# Nanobody design against a Methanobrevibacter DUF3194 protein

The target is a DUF3194 domain-containing protein from Methanobrevibacter.

Target sequence: MSKLKKLSDEDLSIISNEFGLILEKEVSKVISTKELEDLDLDITLIYENDQLDVDVDLGVLPDKLSNITEKSLDIAIDEAYLRFDSFIDDNYRV

Starting nanobody, numbered sequentially along the chain: QVQLVESGGGLVQPGRSLRLSCAASGYISDDTPMAWYRQAPGKQRELVASIVSRSITVYADSVKGRFTISRDNGKNTVYLQMNSLKPEDTAVYYCNVDQLKYWGQGTQVTVSS

Structure prediction before any mutation:
């Protein structure tokens, strides 16, 4: 079983930026640029005990979204996690 | 070429707030990531918060809900609002622009009774 390598501050910077770009790309598939400008997407990066976790929070706007739009965003976030897992597997597992 | 100057650090009691500023000289596009890192004595430098793209921010778990990163593109300035400060937040805070490329000199934040 491959393990996550020990991550430096350089690694975490690259990883956080890459997740942000992946998330923006997937979200943009399901909402317009105008709708995206109205969102706050907060990523929480957790690196403890050689484990990396990433959490996405929609910030303060979820009550203003329709149920259909919110469901589409959840799907996009799930896709972003899948793409991110592949990125980590390719570059940061030993 | 970009030069960065941090300000706003200091000595504060636990539970208080500080606001850090980082002014950049030169052109910074709206898409260039801006971030705050910190380094405590004897520890590696760690990410605190980053504006990665136009709508996406990243926070370390230890500061989520207490710290807020923001930027003023008209002033080429990134801010870190630090609320509910704890002794564990004691560190030198560094401004970073363009994913580890440009660094400020650091500003000391000390949280102590």
């Amino acid at each position: 079983m491959s393990k996550l390598k020990k991550l430096s501050d350089e690694d975490l910077s690259i990883i956080s930026n890459e997740f942000g770009l992946i998330l923006e790309k997937e979200v943009s598939k399901v909402i317009s640029t105008k709708e995206l400008e109205d969102l706050d997407l907060d990523i929480t990066l957790i690196y403890e005990n050689d484990q990396l976790d990433v959490d996405v929070d929609l910030g303060v706007l979820p009550d203003k979204l329709s149920n259909i739009t919110e469901k589409s965003l959840d799907i996009a976030i799930d896709e972003a996690y899948l793409r991110f897992d592949s990125f980590i597997d390719d570059n940061y597992r030993v | 070429q970009v030069q960065l100057v941090e300000s706003g650090g200091g000595l504060v009691q636990p539970g208080r707030s500080l606001r850090l500023s980082c002014a950049a000289s030169g052109y910074i596009s709206d898409d260039t990531p801006m971030a705050w890192y910190r380094q405590a004595p004897g520890k590696q430098r760690e990410l605190v918060a980053s504006i990665v793209s136009r709508s996406i921010t990243v926070y370390a778990d230890s500061v989520k809900g207490r710290f807020t990163i923001s930027r003023d593109n008209g002033k080429n300035t990134v801010y870190l609002q630090m609320n509910s400060l704890k002794p564990e937040d004691t560190a030198v805070y560094y401004c970073n622009v363009d994913q580890l490329k440009y660094w400020g000199q650091g500003t000391q934040v000390t949280v102590s009774s």

All structures here are computed models, and every effect on binding is an estimate that no experiment has tested.

## CDR2 along the target's helix and strand

We begin with two mutations in the binder's CDR2, valine 52 to isoleucine and serine 53 to proline, and predicted binding is essentially unchanged. The larger Ile52 reaches Leu21 on the target's helix, while proline gives up serine's hydrogen bond to target Glu24. Gains and losses may cancel. The starting design remains the running best.

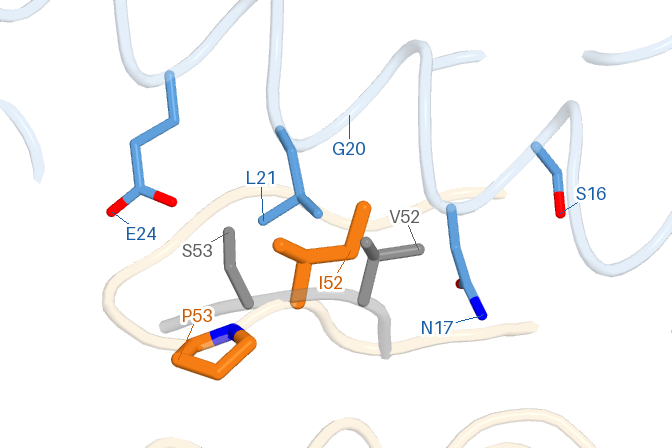
Valine 52 to isoleucine and serine 53 to proline near target Asn17, Gly20, Leu21 and Glu24, with old side chains gray, new ones orange and target residues blue. The close-ups each come from a single predicted structure, whose polar contacts are dashed; the text follows the consensus of the predictions, so the two can differ.

Next comes threonine 57 to serine, which is expected to enhance affinity. The binder's backbone here pairs with the target's strand at Leu41 and Ile43, and serine preserves that pairing. A hydrogen bond to target Asp42 disappears, but binder Tyr59 now rests against that residue. Perhaps losing a methyl group lets the strands settle together. Ser57 joins the running best.

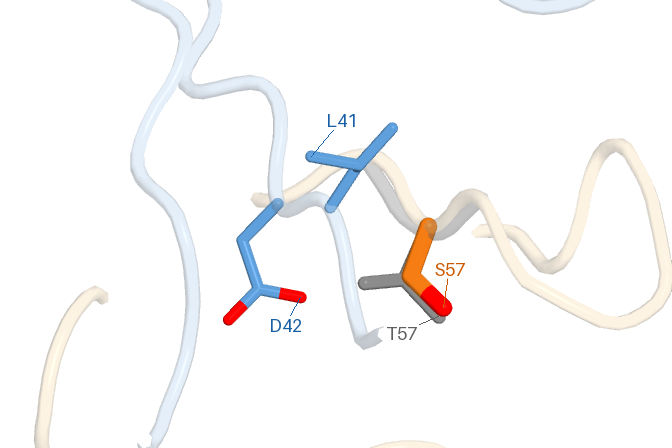
Threonine 57 to serine beside target Leu41 and Asp42.

Changing tyrosine 59 to histidine leaves computed binding about level. Histidine still lies against target Asp42 and adds a hydrogen bond to it, but the backbone bonds to target Leu45 are lost. Either ring seems acceptable, and we keep Tyr59.

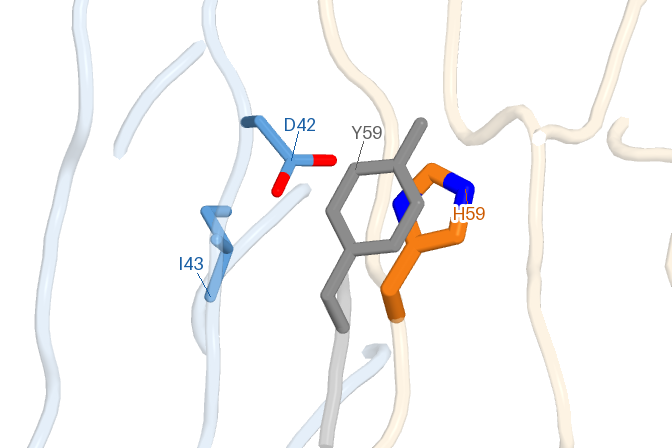
Tyrosine 59 to histidine beside target Asp42 and Ile43.

A variant combining serine 53 to glutamate with serine 57 to aspartate is predicted to bind worse. Glu53 touches the target's Leu21 and Glu24 without serine's hydrogen bond. Asp57 sits near the like charge of target Asp42 and loses its backbone bond to target Leu41. Repulsion is plausible, though we cannot divide the blame. Neither mutation is kept.

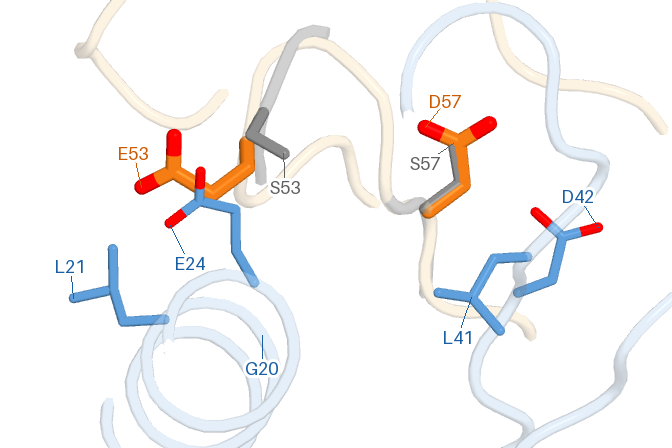
Serine 53 to glutamate and serine 57 to aspartate near target Leu21, Glu24, Leu41 and Asp42.

## Where CDR2 packs between helix and strand

With valine 52 to isoleucine and isoleucine 56 to leucine, computed binding goes down. Binder Ile56 nestles among the target's Gly20, Leu23, Glu24, Leu41 and Ile43. Leucine, branching farther from the backbone, misses Ile43. Meanwhile, Ile52 touches only target Gly20, where the running best's valine also meets Asn17 and Leu21. Either loss of packing could matter, and we discard the pair.

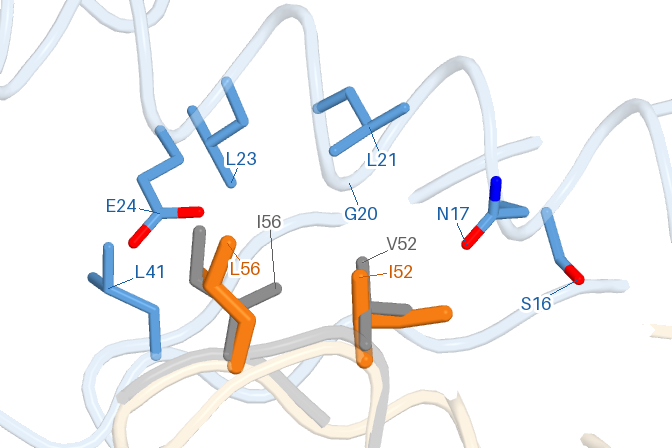
Valine 52 to isoleucine and isoleucine 56 to leucine near target Asn17, Gly20, Leu21, Leu23 and Leu41.

Now take arginine 54 to lysine together with isoleucine 56 to leucine. Predicted binding is sharply reduced. Arginine lies against target Glu37, whereas the shorter lysine finds no lasting partner, and Leu56 again misses target Ile43. Two variants now cast suspicion on leucine, but neither isolates it. The running best stands.

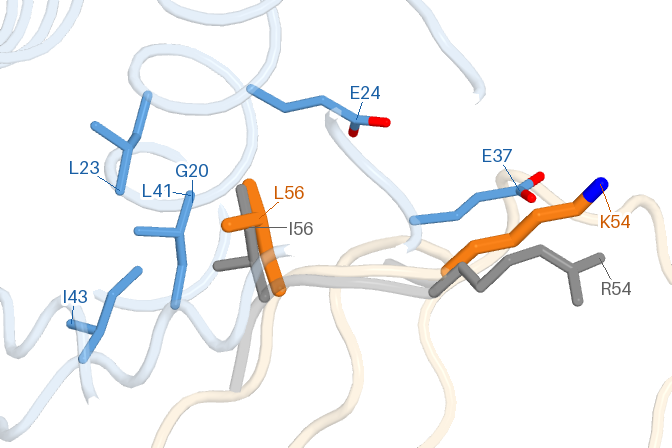
Arginine 54 to lysine and isoleucine 56 to leucine near target Leu23, Glu37, Leu41 and Ile43.

Mutating valine 58 to histidine is computed to be strongly unfavorable. Valine fits against the target's Ser16 and Ile43, and with histidine the model cannot place the binder reliably. A bulky, polar ring probably suits this space poorly, so valine stays.

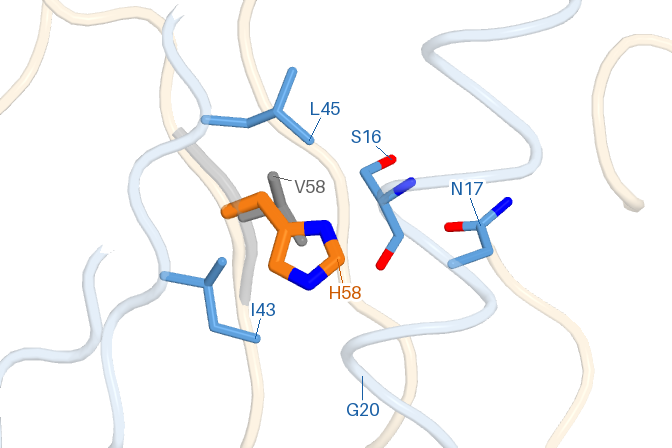
Valine 58 to histidine near target Ser16, Asn17, Ile43 and Leu45.

## The flanks of the CDR2 contact

What about serine 53 to proline alone? Predicted binding hardly moves. Proline trades the hydrogen bond with target Glu24 for contact with target Leu21, and the binder's backbone bonds to target Leu41 also drop out. The Glu24 bond thus looks dispensable, but with no gain we retain serine.

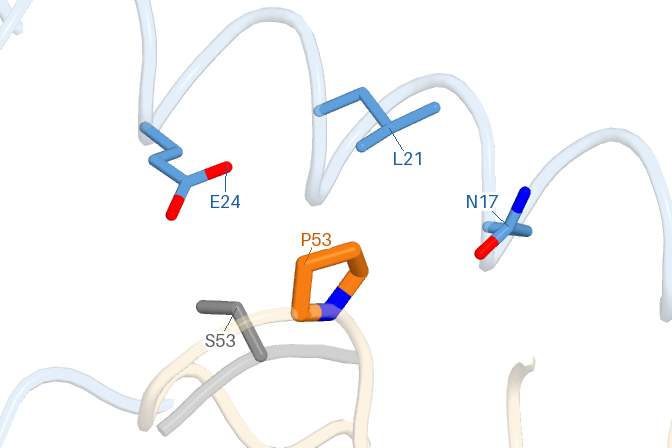
Serine 53 to proline near target Asn17, Leu21 and Glu24.

Tyrosine 59 to glutamate is expected to reduce affinity greatly. Tyrosine's contact with target Asp42 and its backbone bond to target Leu45 both vanish. Histidine loses that backbone bond without penalty, so the likelier problem is replacing a ring with a negative charge near Asp42. We stay with tyrosine.

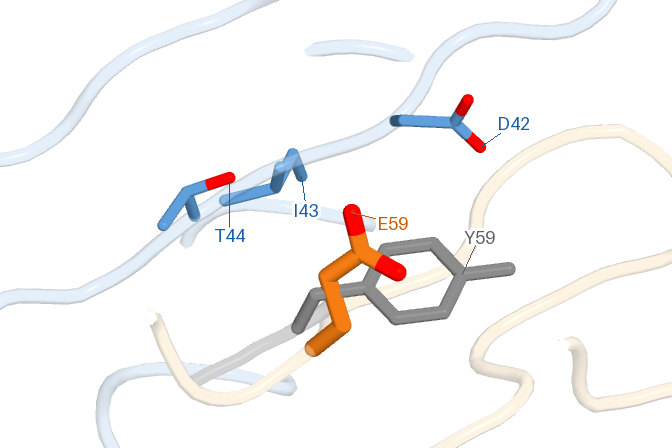
Tyrosine 59 to glutamate beside target Asp42, Ile43 and Thr44.

## Helix contacts from CDR2 and CDR3

The next variant carries isoleucine 56 to tyrosine and, in CDR3, leucine 100 to histidine. It is predicted to bind far worse. In the running best, Ile56 sits between helix and strand, and Leu100 touches the target's Glu10 and Ser13. The variant yields no trustworthy complex. Crowding by tyrosine is a reasonable guess, but histidine may contribute, and both are dropped.

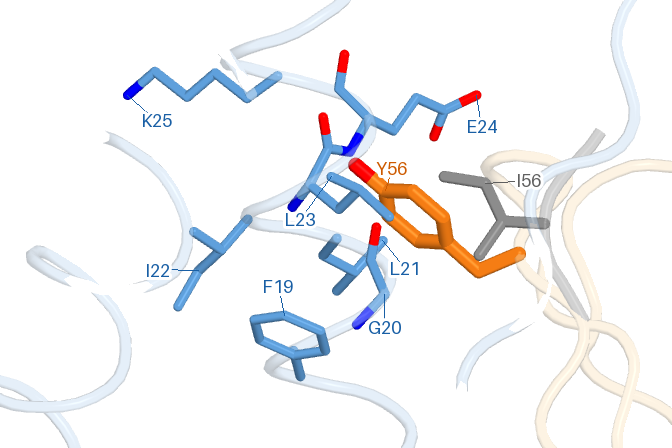
Isoleucine 56 to tyrosine, overlaid on the earlier design's pose, near target Gly20, Leu23 and Glu24.

For serine 53 to tryptophan, computed binding goes down. The large ring spreads over the target's Glu24, Thr33 and Leu36, and serine's hydrogen bond is gone. Since proline does without that bond, awkward bulk is the more likely explanation. Touching more of the target need not help, and Ser53 remains.

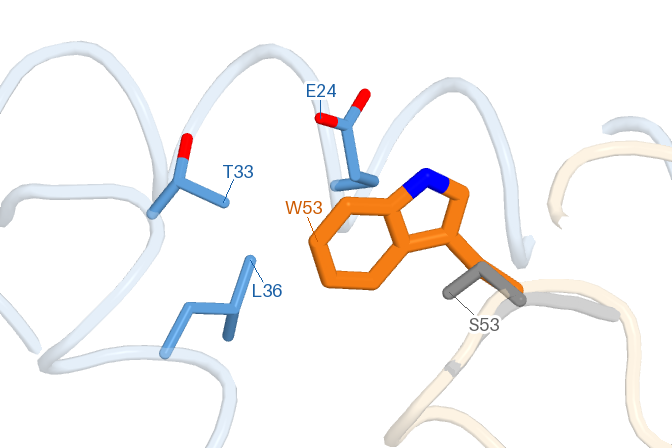
Serine 53 to tryptophan near target Glu24, Thr33 and Leu36.

Isoleucine 56 to arginine, on its own, is computed to be highly unfavorable. No dependable binding arrangement emerges. The target is acidic overall, but isoleucine's neighbors here include its Leu23, Leu41 and Ile43, and a long, charged side chain is presumably costly to bury among them. We keep isoleucine.

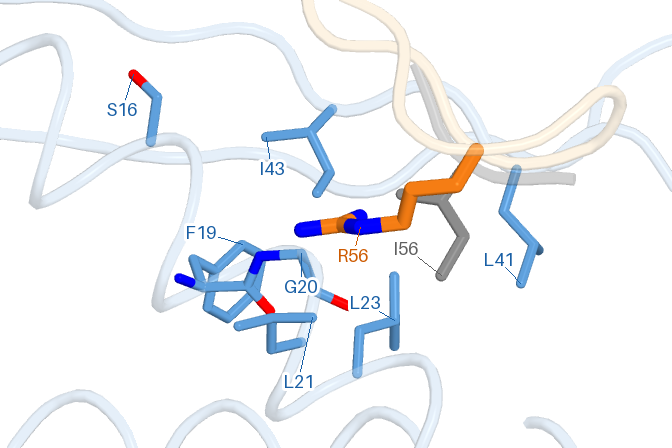
Isoleucine 56 to arginine, superimposed on the earlier design's pose, near target Gly20, Leu23, Leu41 and Ile43.

With valine 58 to glutamine, predicted binding falls steeply. As with histidine, the binder's placement becomes uncertain, leaving no new contacts to interpret. Both results suggest that the space by target Ser16 and Ile43 prefers something compact and nonpolar. The running best is unchanged.

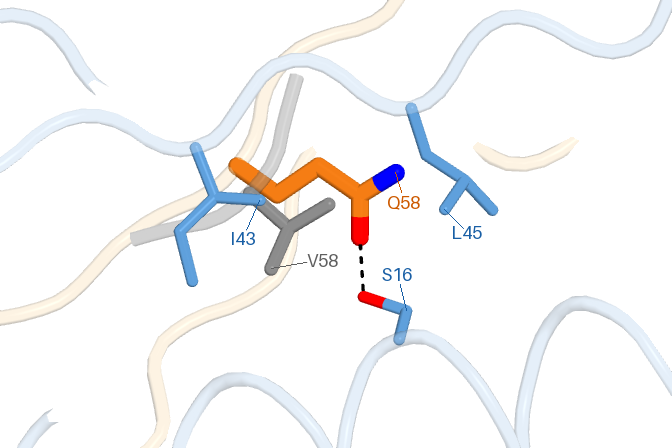
Valine 58 to glutamine near target Ser16, Ile43 and Leu45.

We then pair valine 52 to isoleucine with glutamine 99 to isoleucine, and predicted binding is improved. Ile52 meets the same target residues as valine: Asn17, Gly20 and Leu21. In CDR3, Ile99 gives up glutamine's hydrogen bond to target Asn17, keeps touching it, and reaches Leu21. Covering that leucine with two hydrophobic side chains may explain the gain, although neither mutation is tested alone. Both enter the running best.

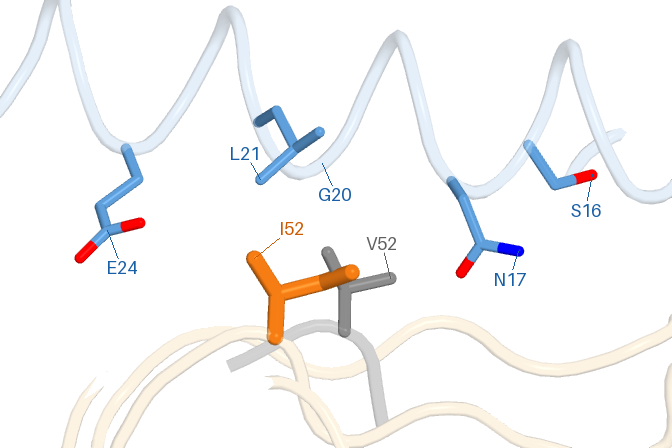
Valine 52 to isoleucine near target Asn17, Gly20 and Leu21.

On this new background, valine 58 to glutamine is again expected to reduce affinity severely. This time we can see the contacts: glutamine hydrogen bonds to target Ser16 and touches target Ile43, while binder Ile52 loses target Leu21. The longer side chain may disturb nearby packing by more than its hydrogen bond repays. Val58 stays.

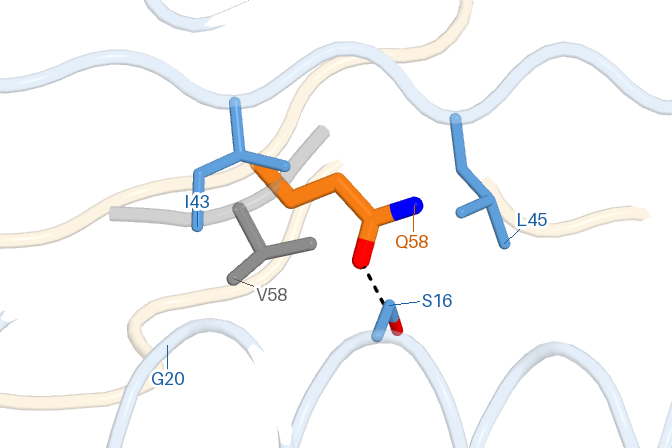
Valine 58 to glutamine near target Ser16, Gly20, Ile43 and Leu45.

Swapping isoleucine 52 to leucine gives a variant that is predicted to bind worse. Leucine holds on to the target's Asn17 and Gly20 but no longer touches Leu21. The two side chains are isomers, so shape appears to matter, and we retain Ile52.

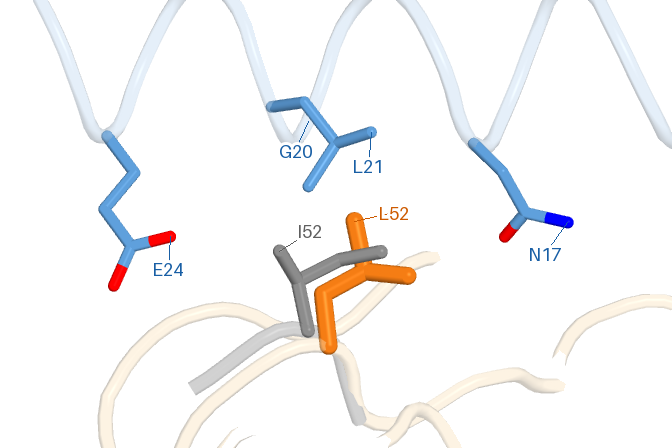
Isoleucine 52 to leucine near target Asn17, Gly20 and Leu21.

## The CDR2 tip and the CDR3 edge

Serine 55 to aspartate sends computed binding down sharply. Serine hydrogen bonds to the target's backbone at Leu36 and Leu39, and its own backbone pairs with target Leu41. With aspartate, the model finds no convincing fit. A carboxylate cannot donate hydrogen bonds as a hydroxyl does, and the target's acidic Glu37, Asp38 and Asp40 may repel it. Serine is kept.

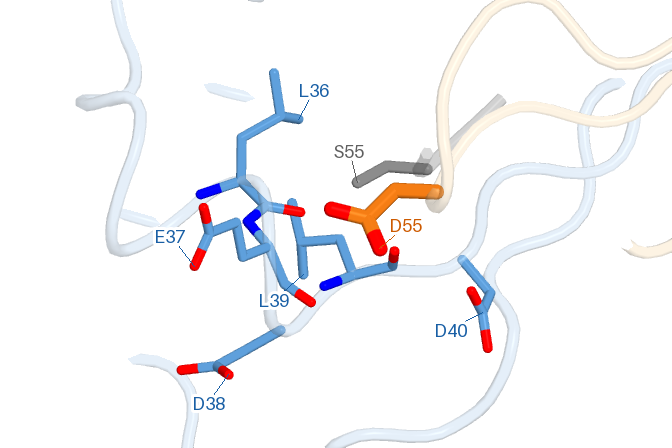
Serine 55 to aspartate, laid over the earlier design's pose, near target Leu36 through Asp40.

Leucine 100 to glycine is expected to enhance affinity. Leucine touches target Ile14 in the running best, whereas glycine makes no persistent contact. Elsewhere, the backbone of binder Leu47 gains a hydrogen bond to target Ser13. Removing bulk may let the framework settle against the helix, though the contacts do not establish this. Gly100 is carried forward.

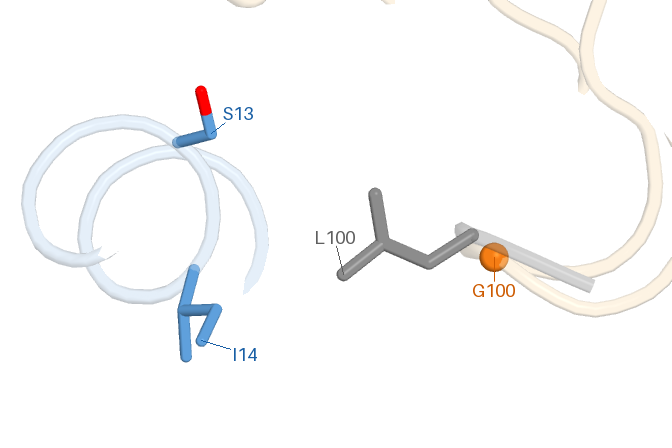
Leucine 100 to glycine near target Ser13 and Ile14.

## What this target wants from a binder

The best design overall carries Ile52, Ser57, Ile99 and Gly100. It is predicted to bind far better than the starting nanobody, and its interface is modeled with confidence.

Final sequence: QVQLVESGGGLVQPGRSLRLSCAASGYISDDTPMAWYRQAPGKQRELVASIISRSISVYADSVKGRFTISRDNGKNTVYLQMNSLKPEDTAVYYCNVDIGKYWGQGTQVTVSS

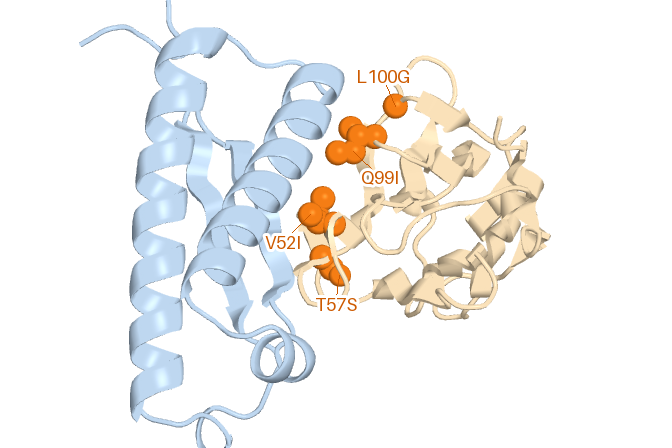
The final complex, with the target pale blue, the binder pale orange and side chains that differ from the start as orange spheres.

The predictions favor a CDR2 that pairs its backbone with the target's strand at Leu41 and Ile43, through binder positions 55, 57 and 59. They favor serine at 55 to bond with the target's backbone, serine over threonine at 57, and a ring, tyrosine or histidine, at 59. Between helix and strand, they favor the branched, nonpolar Ile56 and Val58.

Along the target's helix, the preferred combination is isoleucine at binder positions 52 and 99, both against target Leu21, with glycine at 100. Position 53 accepts serine or proline.

The models argue against acidic side chains at binder positions 55 and 59, and possibly at 53 and 57, all near the target's own acids. They also disfavor larger polar or charged residues at 56 and 58, tryptophan at 53, and leucine at 52. An extra hydrogen bond or a broader contact is not enough: the predictions favor side chains whose shape and charge suit their immediate neighbors.